Biochemist: The target is a helix-turn-helix domain protein from a mine drainage metagenome: MAHKKKHALCYLRTHRRLWGLTQQDLAGLMGFQSAGHVSRIENGKRDPTIETALACEVLFGVSPSVMFPQAYDAVEERVMRDIHRLDGTLSDTSAVDLRKRELLSSAFARAITRPNAC

The starting minibinder has 67 residues: MKKEIEKLKKKYKKLIRESPDKEKVLENMEKDLYQIEKFVRYNKKLYKEFLKEVKEFLKEIEEIIEE

Folding the sequences together gives this model.
């Protein structure tokens, strides 16, 4: 979130160029009317929609979290903050609240163990 | 942090030229860059430097891909 206006990092252009696609080719594959929309996403001036991120996975085999890491990080940060807030309202003695806490704990564990190259 | 990115740049420029599976090379490169990003993402100054270095790095990789 703090970085979205400053050329959000994504790898779309690198993958597009690997396969020799023009921006116009990619716009057609994504259902856009123009190469300019592709350019804005590649340069971090526009966030991809969920449809666009999924289309990239269909085309390139690259998950949205890998293709658009800053967009994913912004969502992850917001979700983790909201997890913290919700957890603070939960009872230690309610069966429903213990089940909620199980989910929140699992989400937190996945976030800190998200696959990384060493 | 500049030294770590420079190491990755050297590694991946060589791999992208030589590997028959360049798609896998990019995938591994992106995972390695994520590892560095995690350490700097909460420091505005370092994160700006990280983005600048990675933008240059990607341009160099893309030039090799398109040569």
């Amino acid at each position: 979130m703090a970085h979205k206006k400053k050329h959000a990092l994504c790898y779309l252009r690198t993958h597009r160029r690997l396969w020799g696609l023009t921006q116009q080719d990619l716009a057609g594959l994504m259902g856009f009317q123009s190469a300019g929309h592709v350019s804005r996403i590649e340069n971090g001036k526009r966030d991809p929609t969920i449809e666009t991120a999924l289309a990239c996975e269909v085309l390139f085999g690259v998950s949205p979290s890998v293709m658009f890491p800053q967009a994913y990080d912004a969502v992850e940060e917001r979700v983790m903050r909201d997890i913290h807030r919700l957890d603070g309202t939960l009872s230690d003695t309610s069966a429903v609240d213990l089940r909620k806490r199980e989910l929140l704990s699992s989400a937190f564990a996945r976030a800190i163990t998200r696959p990384n190259a060493c | 942090m500049k030294k770590e990115i420079e190491k990755l740049k050297k590694k991946y420029k060589k791999l992208i030229r030589e590997s028959p599976d360049k798609e896998k090379v990019l995938e591994n490169m992106e995972k390695d860059l994520y590892q560095i990003e995690k350490f700097v993402r909460y420091n505005k100054k370092l994160y700006k430097e990280f983005l600048k270095e990675v933008k240059e790095f990607l341009k160099e990789i893309e030039e090799i891909i398109e040569e």

Where do they meet?

Structural biologist: Binder helices 2 and 3 lie against the target's Leu9 to Trp19 stretch and its surface from Val66 to Glu76. All structures here are modelled, and every binding verdict is a prediction drawn from them, not a measurement. Each design is compared with the parent sequence, the best binder so far, and its substitutions carry forward only if it does better.

Biochemist: Binder Val54 touches target Leu9, while binder Glu62 forms salt bridges with target Arg13 and Arg17 and a hydrogen bond with Thr14. Does the V54N, E62D variant hold on more tightly?

Structural biologist: Seemingly not; its predicted grip loosens. No reliable pose emerges. Asparagine may be too polar beside leucine, or aspartate too short to reach the arginines.

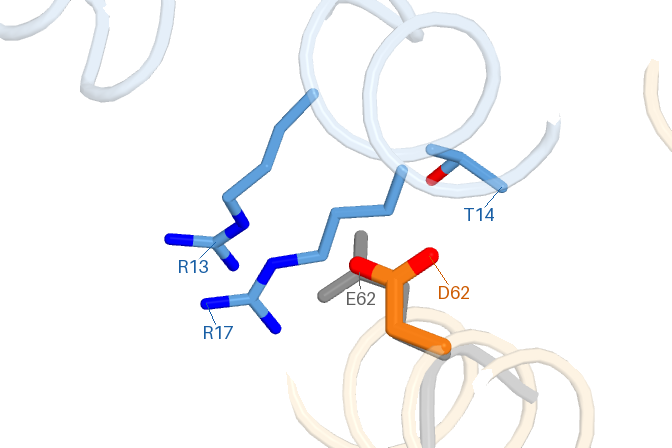
E62D overlaid on the parent pose, with the old side chain gray, the new orange, and target Arg13, Thr14 and Arg17 blue. In every panel, a dashed line is a polar contact in that particular model; the description keeps to bonds found in a majority of the models.

Biochemist: Binder Lys31 grazes target Ala117. Does K31L retain, exceed or fall short of the parent sequence's binding?

Structural biologist: It is predicted to fall short. Its placement is uncertain, and that faint contact doesn't explain why.

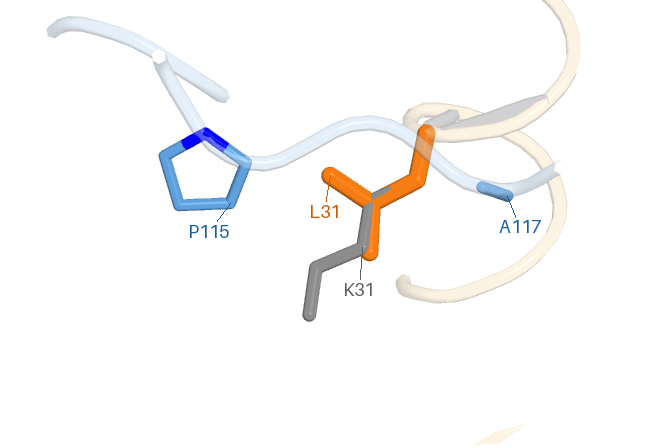
K31L overlaid on the parent pose, with target Pro115 and Ala117.

Biochemist: Binder Glu37 sits near target Asp73, another negative charge. Is E37I likely to strengthen binding?

Structural biologist: No, it is expected to weaken it, and the binder finds no clear position. Removing the repulsion apparently isn't enough; a branched, nonpolar side chain may fit poorly here.

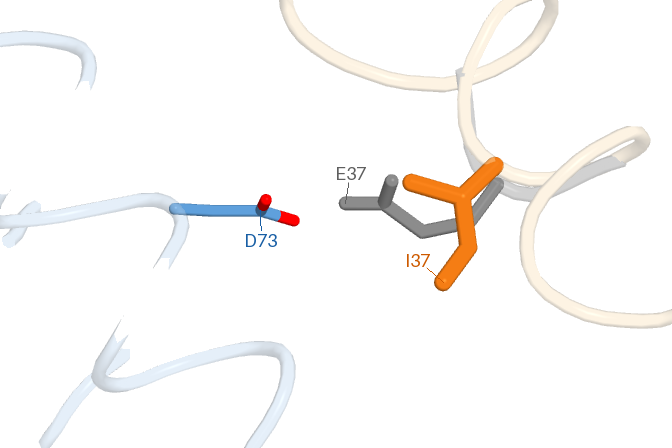
E37I overlaid on the parent pose, with target Asp73.

Biochemist: E23K changes binder Glu23, which rests on target Trp19, and E37Q changes that same glutamate near target Asp73. Is this design worth pursuing?

Structural biologist: Yes, it is predicted to bind better and becomes the parent sequence. Binder Lys23 still meets target Trp19, while binder Gln37 lies against target Pro69 and hydrogen-bonds to its backbone. Binder Lys55 also gains contacts with target His7 and Leu9. Glutamine plausibly relieves repulsion while staying polar, though this design can't separate the two substitutions.

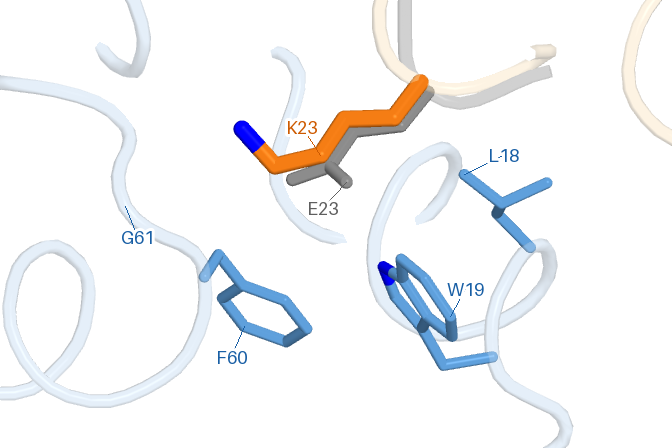
E23K with target Leu18, Trp19, Phe60 and Gly61.

Biochemist: Binder Lys55 hydrogen-bonds to the target's His7 backbone and touches its Leu9; binder Ile65 touches target Leu18. Tell me whether K55L with I65E affects binding.

Structural biologist: It seems to: modelled binding weakens greatly, leaving no trustworthy pose. Losing the hydrogen bond or putting a charge beside leucine could each contribute.

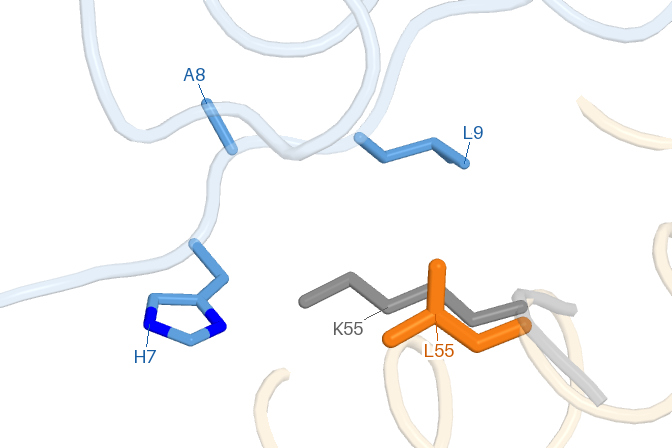
K55L overlaid on the parent pose, with target His7, Ala8 and Leu9.

Biochemist: Binder Lys31 now brushes target Asn116. Plainly, does K31L help or harm here?

Structural biologist: It harms predicted binding. The leucine only skims target Val66, Pro115 and Asn116, and binder Lys55 loses contact with target Leu9. Probably too little of the new side chain is buried to pay off.

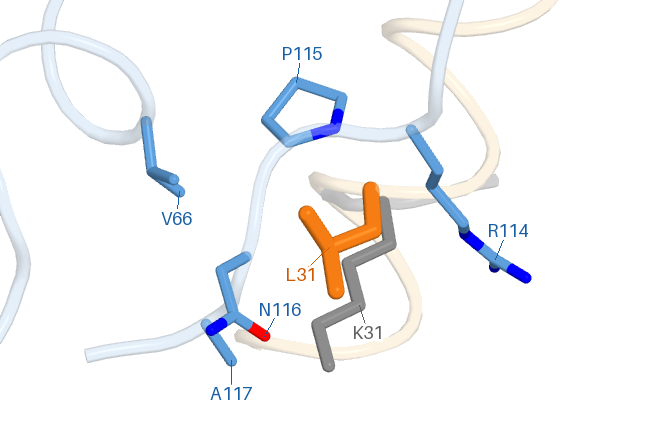
K31L with target Val66 and Arg114 through Ala117.

Biochemist: K55Y and I65H replace the binder lysine at target His7 and Leu9 and the isoleucine at target Leu18. Does this variant hold tighter?

Structural biologist: Seemingly not; its computed grip loosens sharply, and its position is unresolved. Either ring might fit badly where an aliphatic chain sits comfortably.

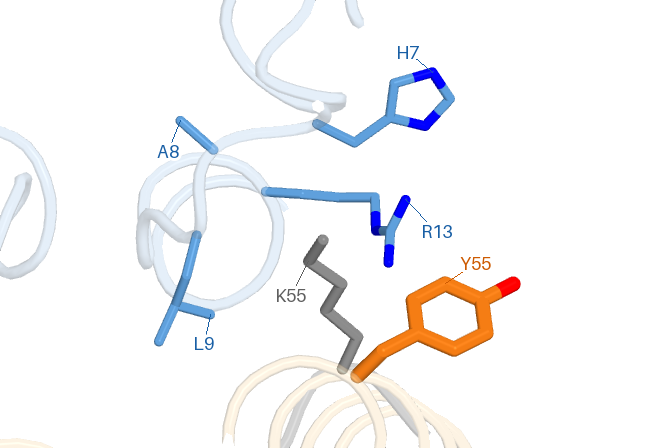
K55Y overlaid on the parent pose, with target His7, Ala8, Leu9 and Arg13.

Biochemist: Binder Gln37 hydrogen-bonds to the target's Pro69 backbone. Does reverting it, Q37E, match, exceed or fall short of the parent sequence?

Structural biologist: It falls far short in predicted binding, with no dependable pose. This isolates the glutamine's value. Glutamate is nearly the same shape, but it cannot donate a hydrogen bond to a backbone carbonyl and probably repels target Asp73.

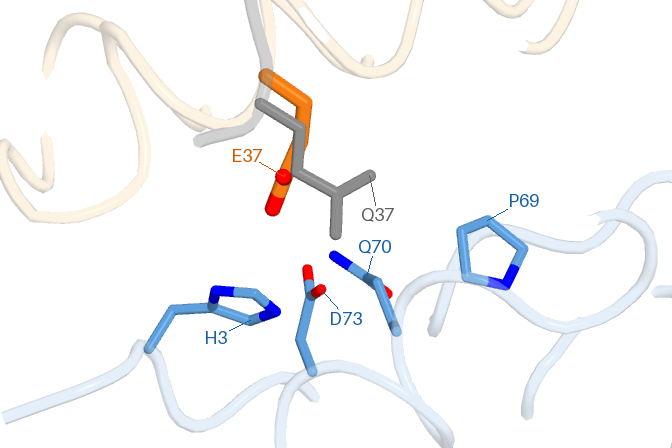
Q37E with target His3, Pro69, Gln70 and Asp73.

Biochemist: Binder Leu26 nestles among target Thr14, His15 and Leu18, and binder Val54 meets target Leu9. Is L26Y with V54L likely to strengthen binding?

Structural biologist: No, the prediction is much weaker binding, with no settled arrangement. Both side chains grow, so crowding is plausible at either site.

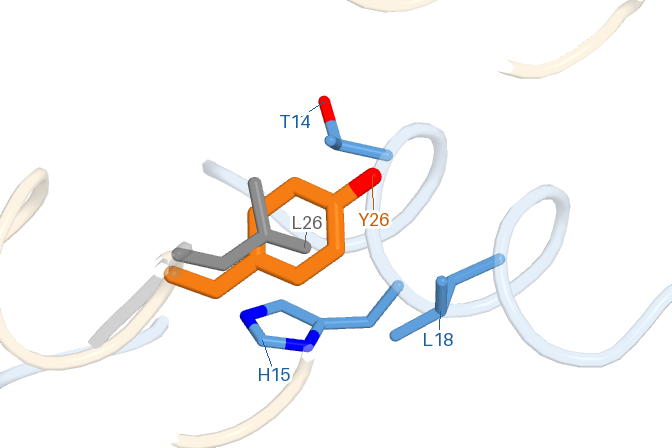
L26Y overlaid on the parent pose, with target Thr14, His15 and Leu18.

Biochemist: Binder Gln37 engages target Pro69, and binder Glu62 engages target Arg13, Thr14 and Arg17. Is the Q37V, E62V design worth pursuing?

Structural biologist: No, it is expected to bind far worse and can't be placed reliably. Valine's side chain forms neither hydrogen bonds nor salt bridges, so both positions probably lose their polar links.

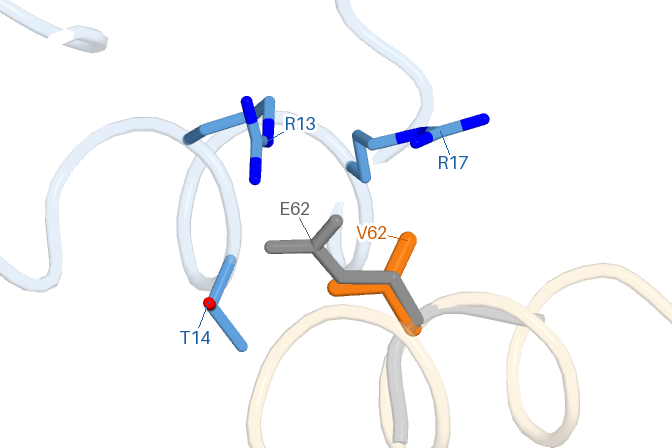
E62V overlaid on the parent pose, with target Arg13, Thr14 and Arg17.

Biochemist: Binder Lys22 leans on target Leu18. Does K22P affect binding?

Structural biologist: It seems to: predicted binding weakens. Proline keeps that contact, so the contacts offer no explanation. It may strain the backbone of helix 2.

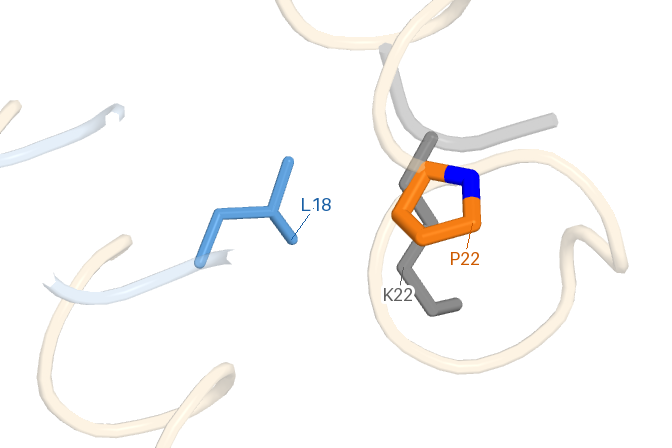
K22P with target Leu18.

Biochemist: Binder Glu27 has no consistent partner, and binder Tyr47 hydrogen-bonds to target Asp73. Tell me plainly whether E27I with Y47Q helps or harms.

Structural biologist: It helps modelled binding, and this becomes the parent sequence. Binder Ile27 meets target Val62, while binder Gln47 makes no lasting contact. Binder Lys23 gains target Gly61 and a hydrogen bond to the Phe60 backbone, and binder Gln37 gains target Gln70. Meanwhile, binder Leu51 and Lys55 lose contacts. The new nonpolar packing is a plausible cause, but either substitution could contribute.

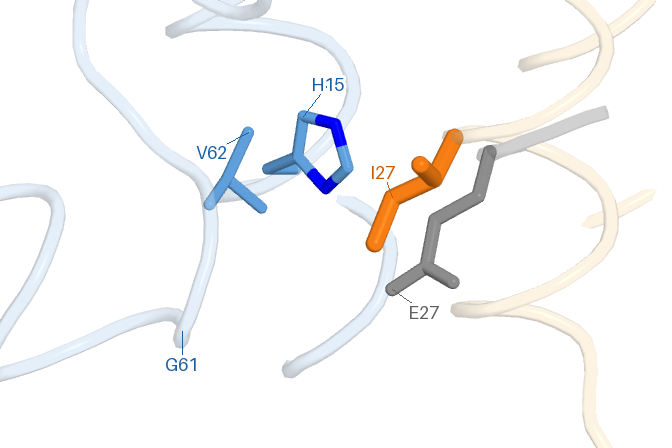
E27I with target His15, Gly61 and Val62.

Biochemist: With binder Ile27 resting on target Val62, does the I27N variant hold on more tightly?

Structural biologist: Seemingly not; its predicted grip is far looser. Asparagine hardly reaches target His15 and Val62. Binder Lys23 and Gln37 lose some packing, although binder Glu66 gains some against target Arg17. This suggests that position 27 needs a hydrophobic side chain.

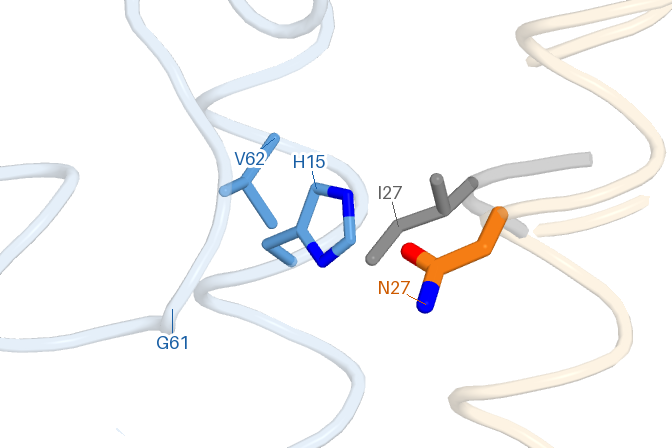
I27N with target His15, Gly61 and Val62.

Biochemist: Binder Lys23 contacts target Trp19, Phe60 and Gly61, and binder Ile27 contacts target Val62. Does K23V with I27Q retain, exceed or fall short of the parent sequence's binding?

Structural biologist: It falls short in the prediction. Valine keeps only target Trp19, and glutamine just grazes target Gly61 and Val62. The lost backbone hydrogen bond and thinner packing may both matter.

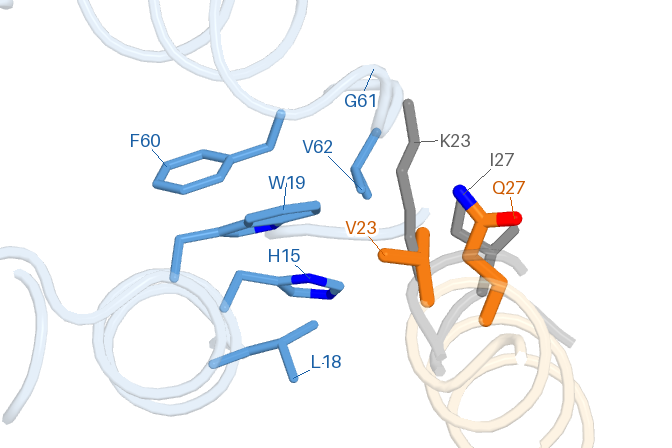
K23V and I27Q with target Trp19, Phe60, Gly61 and Val62.

Biochemist: Binder Lys31 now lies against target Val66. Is K31L likely to strengthen binding here?

Structural biologist: Yes, the predicted gain is large, making this the parent sequence. The leucine settles against target Arg114, Pro115 and Ala117. Binder Ile27 also reaches target Ala117, and binder Asn28 hydrogen-bonds to target Arg114. Only E27I and Y47Q distinguish this from the previous, unfavorable K31L design. Perhaps binder Ile27 and Leu31 together form a hydrophobic patch for the target's C-terminal tail.

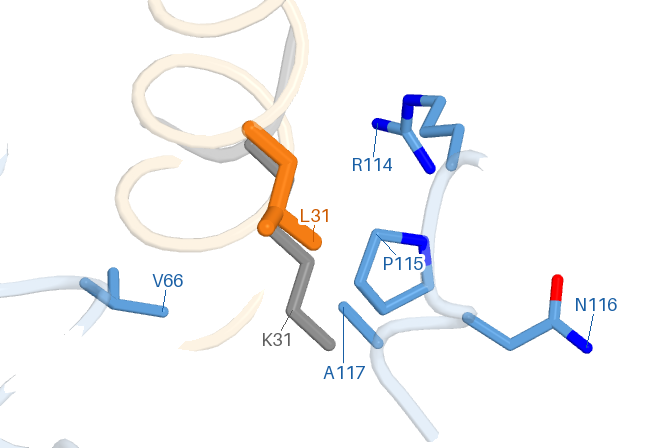
K31L with target Val66 and Arg114 through Ala117.

Biochemist: Binder Glu66 forms a salt bridge with target Arg17. Is E66N worth pursuing?

Structural biologist: No, it is predicted to bind far worse. Asparagine scarcely reaches that arginine, and losing the charge pair is the likely cause. Farther away, binder Asn28 loses its bonds to target Arg114, and binder Gln37 its contact with target Asp73.

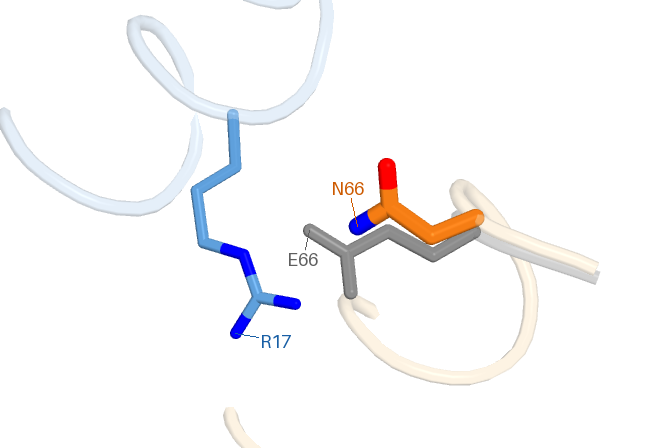
E66N with target Arg17.

Biochemist: Binder Glu30 hydrogen-bonds to target His15 and touches its Tyr11 and Val66; binder Ile65 meets target Leu18. Does E30G with I65K affect binding?

Structural biologist: It seems to: computed binding drops steeply, with no credible pose. Glycine removes the side chain and may destabilize the helix, while lysine brings charge to a nonpolar contact. Either could be responsible.

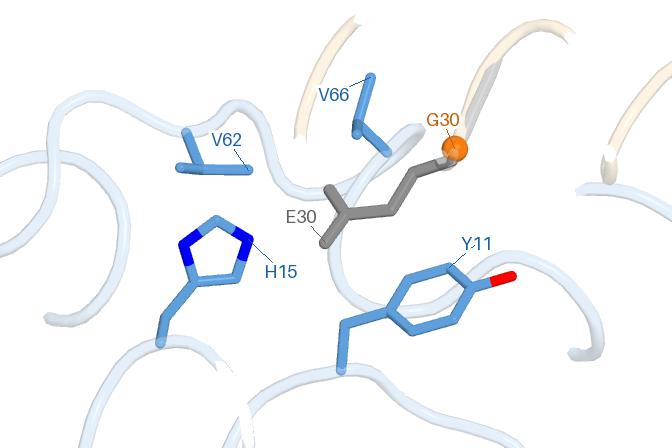
E30G overlaid on the parent pose, with target Tyr11, His15, Val62 and Val66.

Biochemist: Binder Leu26 touches target Thr14, His15 and Leu18, and binder Glu30 bonds to that same histidine. Plainly, does L26I with E30H help or harm?

Structural biologist: It greatly harms predicted binding, and the docking is uncertain. Isoleucine branches nearer the backbone and may pack differently, while histidine may not reproduce glutamate's hydrogen bond.

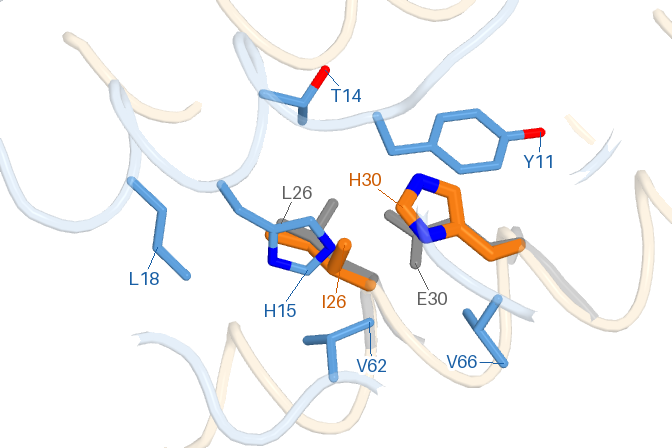
E30H and L26I overlaid on the parent pose, with target Tyr11, Thr14, His15 and Leu18.

Biochemist: Which design is best overall?

Structural biologist: The one carrying E23K, E27I, K31L, E37Q and Y47Q, which has a confidently modelled interface and far better predicted binding than the start: MKKEIEKLKKKYKKLIRESPDKKKVLINMELDLYQIQKFVRYNKKLQKEFLKEVKEFLKEIEEIIEE

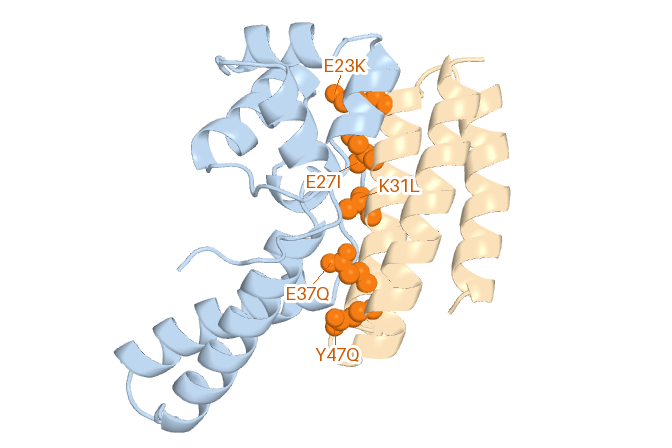
The final complex, with the target pale blue, the binder pale orange and the substituted side chains as orange spheres.

Biochemist: What does this target want from a binder?

Structural biologist: On binder helix 2, the predictions favor a neutral hydrogen-bond donor, Gln37, for the target's Pro69 backbone, and hydrophobic Ile27 for target Val62. Binder Leu31 suits the target's tail, but pays off only in the sequence carrying E27I and Y47Q. On helix 3, they favor acidic Glu66, and probably Glu62, facing the target's arginines.

They also favor keeping binder Leu26, Val54 and Ile65 for nonpolar packing, and Lys23 and Glu30 for hydrogen bonds, though that evidence comes from paired substitutions. Binder Arg41 pairs with target Asp73 and Glu76, but no design tests it.

In the binder, they disfavor glutamate or isoleucine at 37, polar residues at 27, proline at 22 and losing the negative charge at 66.